The target is a cyclophilin-like domain-containing protein from Intestinibaculum porci, and the chain shown may be just one domain of it.

Target sequence: MKAIIAGKEISISLYQTATAENLMRVLPTGLDFHAFAHEYRAMGRHALNVAHVPMTSKLAKNSLYYDDRLEALCLMKDDVDITPEKRTCLARLSAEDVASLDGLEQFYVYLDNDEE

The starting design is a 94-residue helical minibinder: MKLKKGLTKKERKKAKVLREVAEILIDEMEKIRNENGKYLSKKDRKKYKTYIKLMRKKAKNLELKDYKNVVYKASANLKTLEDLVKKGKEEAKQ

A model of the two together, with the target as the first chain:
């Protein structure tokens, strides 16, 4: 998956899970990320299926998750334990790519497939 | 949407999404410039006024071959504008 964020093109290697495949099916898309205390969050545009995928409450810094309760994509700025809530991991981004977003309160992202 | 170049259905969807993203980025640039003009130099205010007008004209025309390049440039210039405003705000506090 490729993302255009703040004048940079970032390559994101999605895990091979059903939820990640659902995300790929809605591409290309635009998403509006907002900064929160521990994550960047884009809400309410695409409902993805989390049936039979690995779920965790211990979220890793620089990792992209889907939260099915919020219907949101969540890019973590910090390691966070959200017990009893759970999310499914879609990808890990480089520390450099996520650090480049520091100080942004909002950003709009273009997401597309790698192949064409 | 019907495009002159005989784009595939997949290419038309991509162009539509790229145009949507470009328009959102340009709108955000305009909002930031309008709300924060006092933190920008006269030169930078004029530069971004001209740039926003040019980019709206480009984004309106879906027949451009490289709408991805429009999104890339718009997102880069938005980031630069945000940094200029941040610097101007910091200088105003001293």
């Amino acid at each position: 998956m490729k993302a255009i964020i703040a004048g940079k093109e970032i390559s994101i290697s999605l895990y091979q899970t059903a939820t990640a495949e659902n995300l790929m099916r809605v591409l290309p898309t635009g998403l509006d990320f907002h900064a929160f205390a521990h994550e960047y969050r884009a809400m309410g545009r695409h409902a993805l299926n989390v049936a039979h995928v690995p779920m965790t409450s211990k979220l890793a810094k620089n990792s992209l998750y889907y939260d099915d309760r919020l219907e949101a994509l969540c890019l973590m700025k910090d390691d966070v334990d959200i017990t009893p809530e759970k999310r499914t991991c879609l990808a890990r981004l480089s520390a450099e790519d996520v650090a480049s977003l520091d100080g942004l309160e909002q950003f709009y992202v273009y997401l597309d497939n790698d192949e064409e | 949407m019907k495009l002159k170049k005989g784009l595939t259905k997949k290419e038309r969807k991509k162009a539509k999404v790229l145009r949507e993203v470009a328009e959102i980025l340009i709108d955000e640039m305009e909002k930031i410039r309008n709300e924060n003009g006092k933190y920008l130099s006269k030169k930078d205010r004029k530069k971004y006024k001209t740039y926003i007008k040019l980019m709206r004209k480009k984004a309106k025309n879906l027949e451009l071959k490289d709408y991805k390049n429009v999104v890339y440039k718009a997102s880069a210039n938005l980031k630069t504008l945000e940094d200029l405003v941040k610097k101007g705000k910091e200088e105003a506090k001293q």

The site is built from strands and their adjoining loops. The binder's first helix lies against target P28, T29, Y108, Y110 and D112, while its third helix runs past target I4, A6, G7, E9 and L104. Every structure and outcome here comes from computation, with no laboratory measurement behind it. Mutations always refer to the binder, and each variant is made from and compared with the template, the best design so far.

## Positions 71 and 76

What does V71L/A76L do in the third helix? Computed binding goes down. V71 rests on target I4, whereas the longer leucine shifts to target Y110. L76 only grazes target G7, and binder K79 loses contact with target A6. Giving up I4 may be costly, but the two mutations cannot be judged separately.

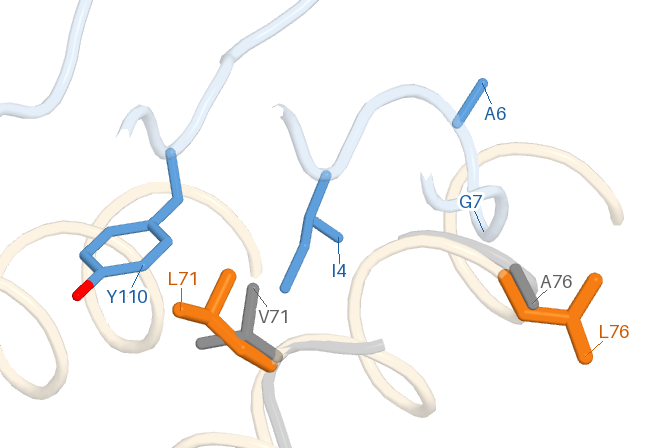
V71L/A76L beside target I4, A6, G7 and Y110, with old side chains in gray, new ones in orange and target residues in blue. Dashes in these pictures mark polar contacts in a single prediction; the discussion ignores those that don't recur across predictions.

## Positions 14 and 18

How does K14R/L18Q fare in the first helix? It raises computed binding and becomes the template. Arginine keeps the lysine's salt bridge to target D112 and also packs against that residue and target P28. Glutamine lies on target Y110 as leucine did, adding a hydrogen bond. Either could contribute, and the pair prevails even though binder E20 loses its salt bridge to target R45.

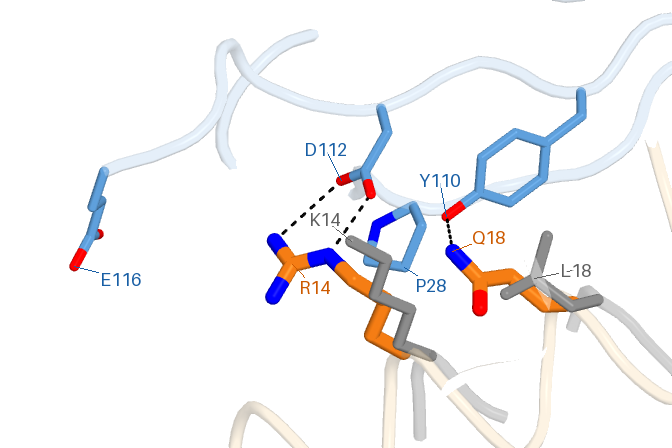
K14R/L18Q with target P28, Y110, D112 and E116.

## Position 14

What happens with R14A? Computed binding drops sharply. Alanine has neither the charge nor the reach to pair with target D112, and it only brushes target P28 and Y110. Binder E20 regains its salt bridge without making up the loss, which suggests that a long, basic side chain matters at 14.

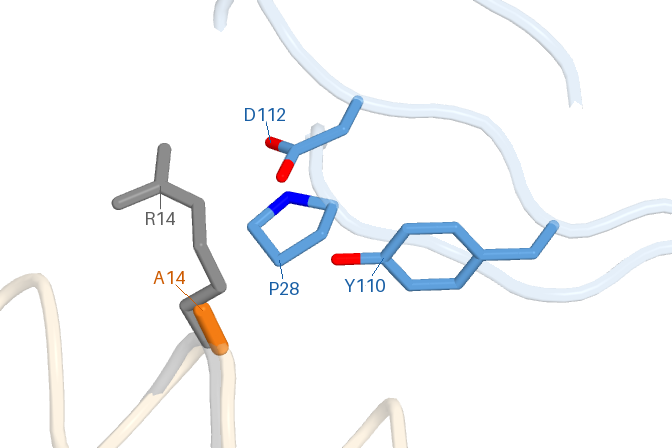
R14A with target P28, Y110 and D112.

## Position 17

How is V17H received? Computed binding goes far down, and the binder can no longer be placed with confidence. V17 nestles among target P28, T29 and Y110. A larger, more polar ring probably fits that spot poorly, though there are no reliable new contacts to confirm it.

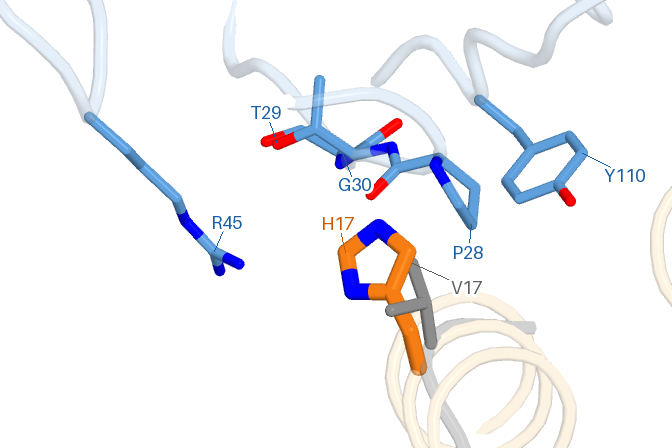
V17H, laid onto the template's pose, with target P28, T29, G30, R45 and Y110.

## Position 72

What comes of Y72I? Computed binding goes up, making this the new template. The tyrosine lies over target G7 and K8 and hydrogen-bonds to the G7 backbone. Isoleucine gives that up and joins binder V71 against target I4. A compact hydrophobic contact with the strand seems to be worth more than the ring's hold on the loop.

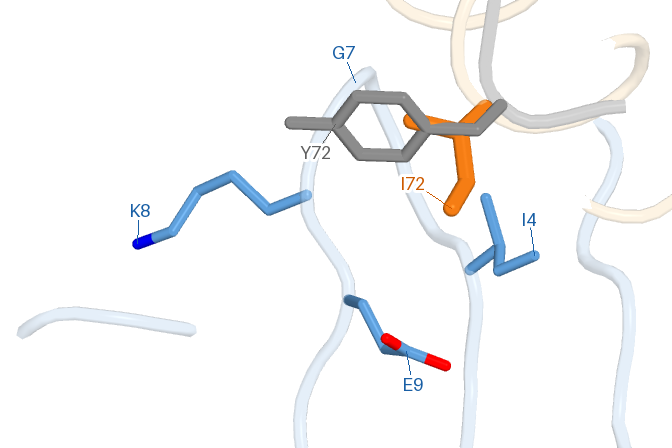
Y72I with target I4, G7, K8 and E9.

## Position 75

What is the effect of S75L? There is a large fall in computed binding. Serine hydrogen-bonds to the backbone of target G7, which a leucine side chain cannot do. Leucine reaches target I4 and Y108 instead, while binder V17 slips off target T29 and Y110. The added bulk may be disturbing how the first helix sits.

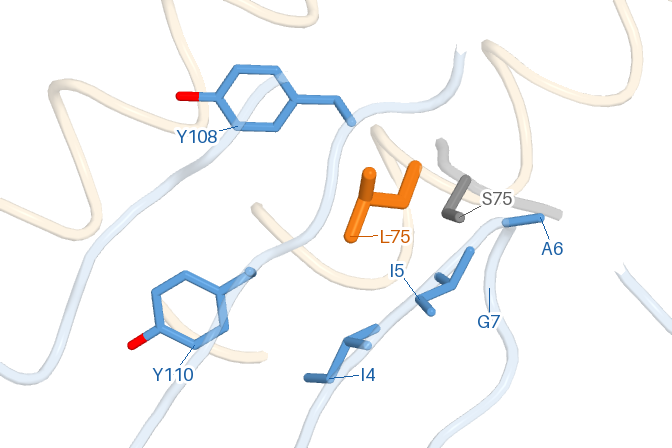
S75L with target I4, I5, A6, G7, Y108 and Y110.

## Position 18

Where does Q18M lead? Computed binding goes down steeply. Methionine still lies against target Y110 but lacks the glutamine's hydrogen bond. That is the obvious local difference, yet a single variant cannot show that it accounts for so large a drop.

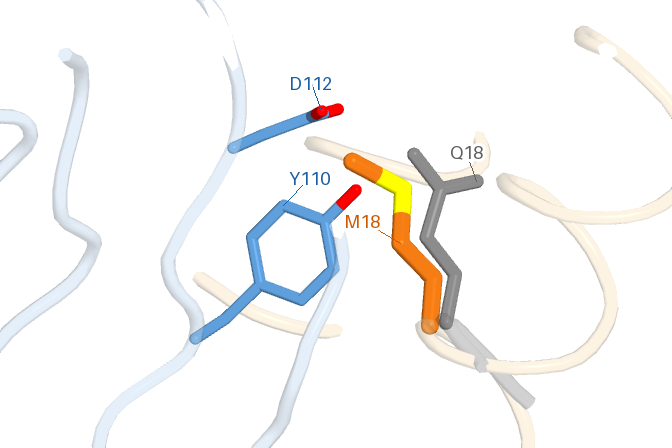
Q18M with target Y110 and D112.

## Positions 18 and 75

What about Q18W/S75Q? The pair lowers computed binding greatly. Tryptophan keeps a hydrogen bond to target Y110 and extends to target I4. Q75 bonds to the backbone of target I4, G7 and Y108, while binder V71 loses its place on I4. The new contacts look attractive, so they do not explain the result, although two enlarged side chains may be crowding the same patch.

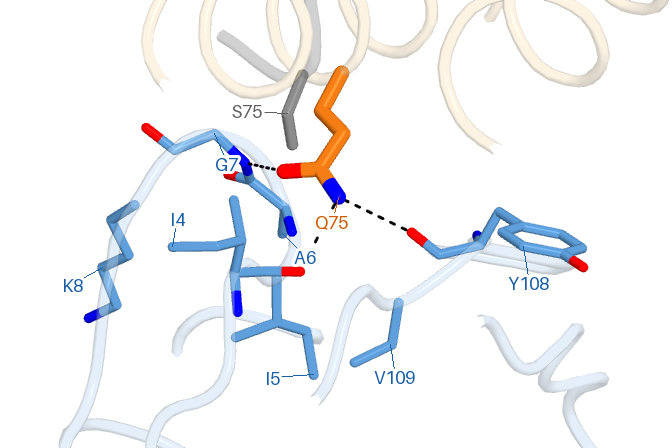
S75Q with target I4, I5, A6, G7, K8, Y108 and V109.

## Position 13

How does K13R compare? Computed binding is about the same, and the template stays. The lysine only skims target L27 and P28, while arginine hydrogen-bonds to the L27 backbone. At the edge of the site, where water can supply the same bond, this probably gains little.

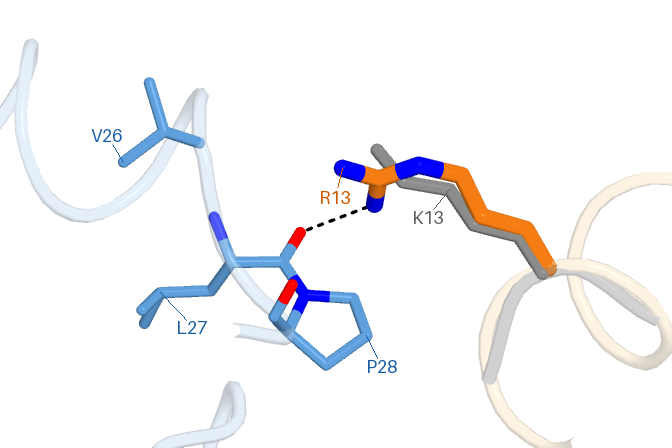
K13R with target V26, L27 and P28.

## Positions 78 and 83

What follows from L78H/D83L? Computed binding rises, and both mutations enter the template. Neither original residue has a lasting contact with the target. H78 now packs against target Q106 and hydrogen-bonds to it, while L83 replaces a charged group with a hydrophobic one that covers target G103 and L104. Binder L25 also settles on target Y108. The wider interface plausibly explains the gain, though each mutation's share is unknown.

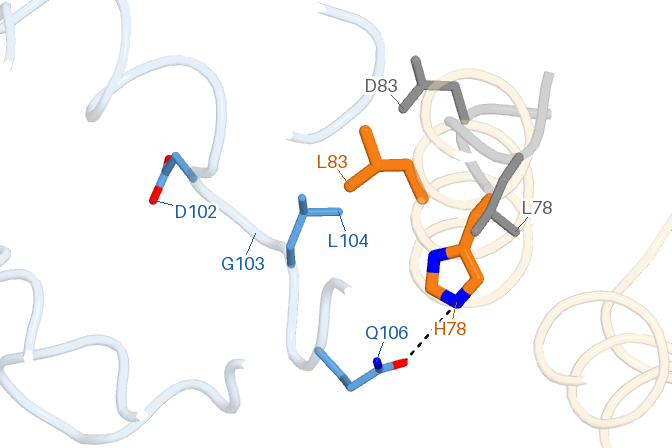
L78H/D83L with target D102, G103, L104 and Q106.

## Positions 71 and 79

How does V71I/K79L turn out? Computed binding declines. Isoleucine keeps target I4 and adds target Y110. K79 uses its long chain to lie on target A6 and L104 and hydrogen-bonds to the backbone of target S100, whereas leucine retains only L104. Those losses are a plausible cause, but extra bulk at 71 could also play a part.

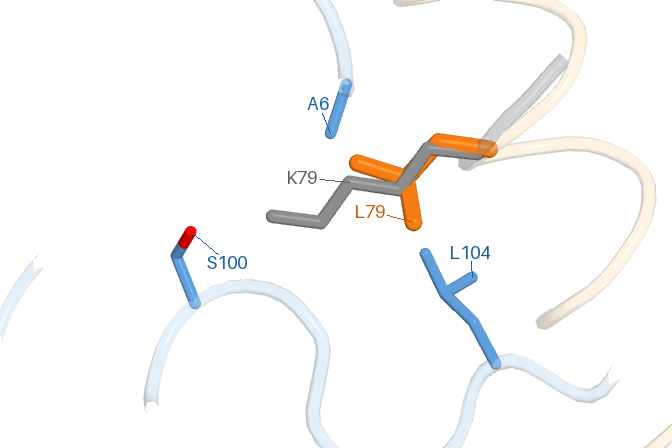
K79L with target A6, S100 and L104.

## Position 82

What does E82D bring? Computed binding hardly moves, so the template is kept. Glutamate rests on target L104 and hydrogen-bonds to the backbone of target E105. Aspartate, one carbon shorter, comes only into light contact with that loop. The glutamate's interactions apparently contribute little.

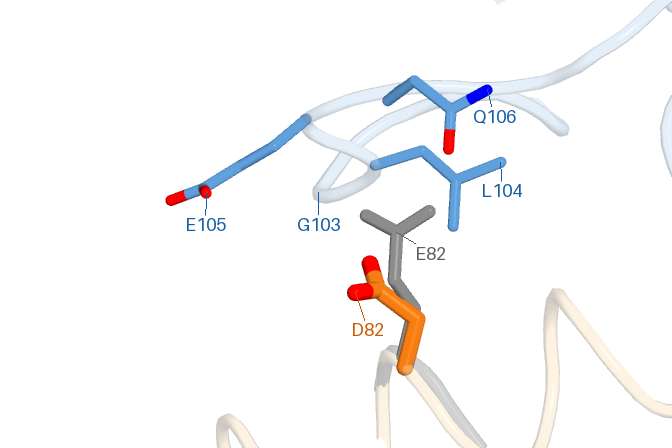
E82D with target G103, L104, E105 and Q106.

## Positions 17 and 71

What is the result of V17M/V71E? Computed binding goes down by a wide margin. Methionine touches the same target residues as V17, namely P28, T29 and Y110. Glutamate brings a charge against target I4 and Y110, where it may be hard to keep hydrated, and binder K68 ends up near the like charge of target K2. These may be penalties, but a poorer fit at 17 cannot be excluded.

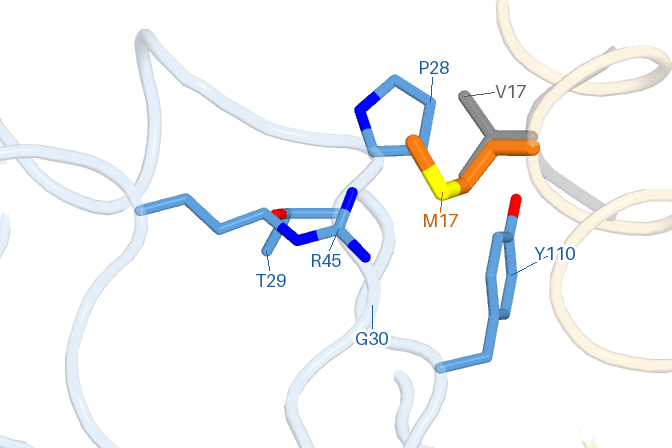
V17M with target P28, T29, G30, R45 and Y110.

## Positions 10 and 86

What happens at the ends of the interface with K10R/K86Y? Computed binding falls heavily, and the complex has no dependable predicted arrangement. In the template, K10 makes no persistent contact with the target and K86 just grazes target G103. Such marginal contacts do not explain the result.

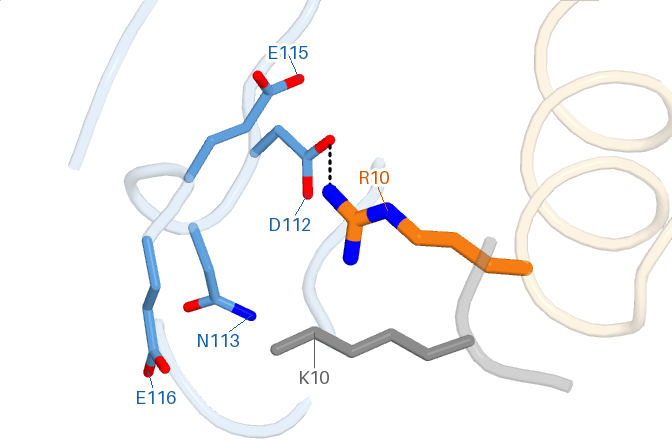
K10R with target D112, N113, E115 and E116.

## Positions 18 and 51

How does Q18L/Y51F perform? Computed binding holds roughly level, and the template stands. Leucine stays on target Y110 without a hydrogen bond, while position 51, in the second helix, has no steady target contact in either form. Unless Y51F compensates, the bond is dispensable, so its loss is unlikely to be the whole story for Q18M. Side-chain shape may matter more.

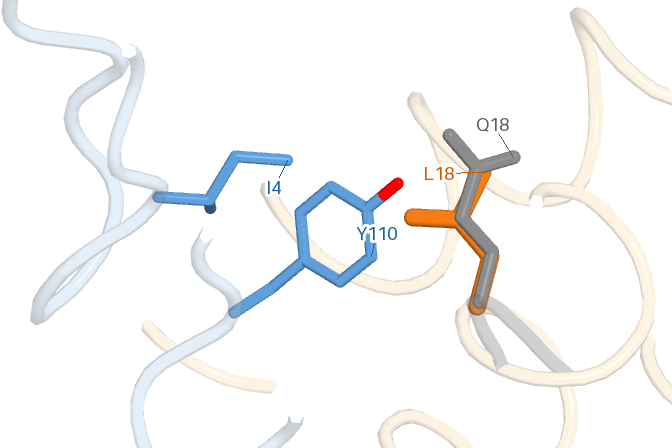
Q18L with target I4 and Y110.

## Positions 18 and 71

What does Q18I/V71M yield? Computed binding goes down. Isoleucine lies on target Y110 with no hydrogen bond, and methionine spans target I4 and Y110. Binder I72 loses I4, and binder K79 loses target A6. The longer residue at 71 may displace its neighbors, although the change at 18 could be responsible too.

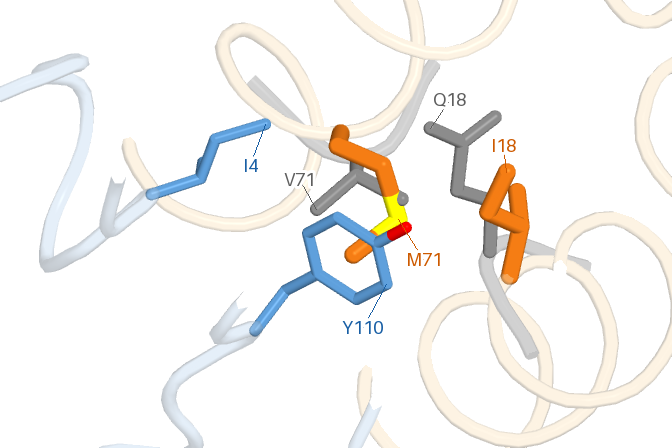
Q18I/V71M with target I4 and Y110.

## Position 75 again

How does S75T behave? It leaves computed binding essentially unchanged and is not carried forward. Threonine preserves both the contact with target A6 and the hydrogen bond to the target G7 backbone, though binder K79 comes off A6. There seems to be room for an extra methyl group, but no benefit from it.

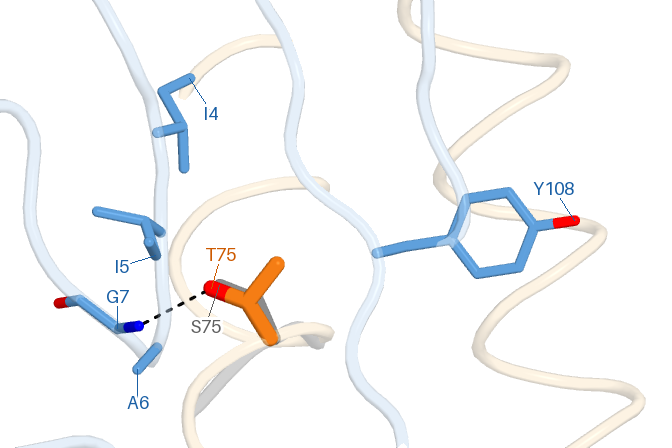
S75T with target I4, I5, A6, G7 and Y108.

## Position 28

What does E28Q do in the first helix? Computed binding goes up, and the variant becomes the template. The glutamate is only at the fringe of target Q106, and the glutamine sits just as lightly by target D32, Q106 and Y108. No firm contact explains the gain, but removing a negative charge near D32 may relieve repulsion.

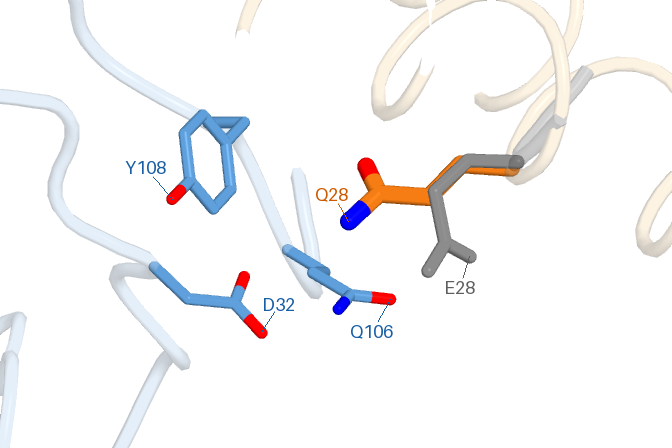
E28Q with target D32, Q106 and Y108.

## What this target wants

The best design overall carries K14R/L18Q/E28Q/Y72I/L78H/D83L. Its computed binding is far above that of the start, and its interface is predicted with confidence.

Final sequence: MKLKKGLTKKERKRAKVQREVAEILIDQMEKIRNENGKYLSKKDRKKYKTYIKLMRKKAKNLELKDYKNVVIKASANHKTLELLVKKGKEEAKQ

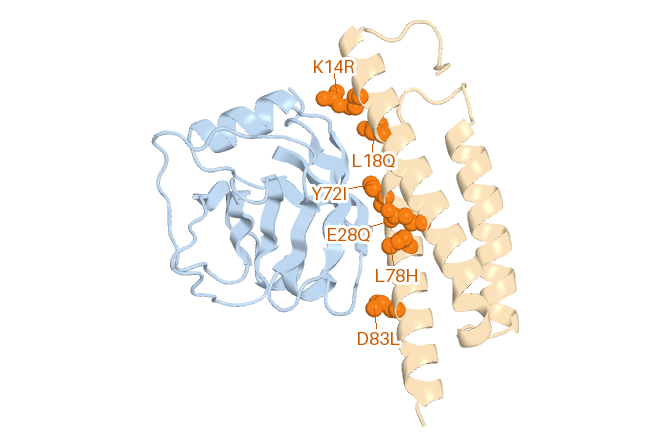
The final complex, with the target in pale blue, the binder in pale orange and the side chains that differ from the start as orange spheres.

Along the binder's first helix, the predictions favor a long, basic residue at 14 to pair with target D112, and a compact valine at 17 among target P28, T29 and Y110. Glutamine at 18 suits target Y110, with leucine apparently a workable alternative. Binder V21, I24 and L25 provide hydrophobic cover for target Y108, though they are not varied here. Next to them, neutral glutamine is preferred to glutamate at 28.

Along the third helix, they favor valine at 71 and isoleucine at 72 against target I4, and a small hydroxyl side chain at 75 for the target G7 backbone. Binder K79, which reaches target A6, S100 and L104, looks worth keeping. H78 and L83 help as a pair, although only L83, on target G103 and L104, keeps a steady contact in the final complex. Positions 13 and 82 tolerate conservative swaps.

The predictions argue against alanine at 14, histidine at 17, methionine at 18 and leucine at 75. Every variant that replaces V71 also loses ground, though always alongside a second mutation. At the center of this site, larger side chains often add contacts while computed binding goes down, so a close fit appears to count for more than bulk.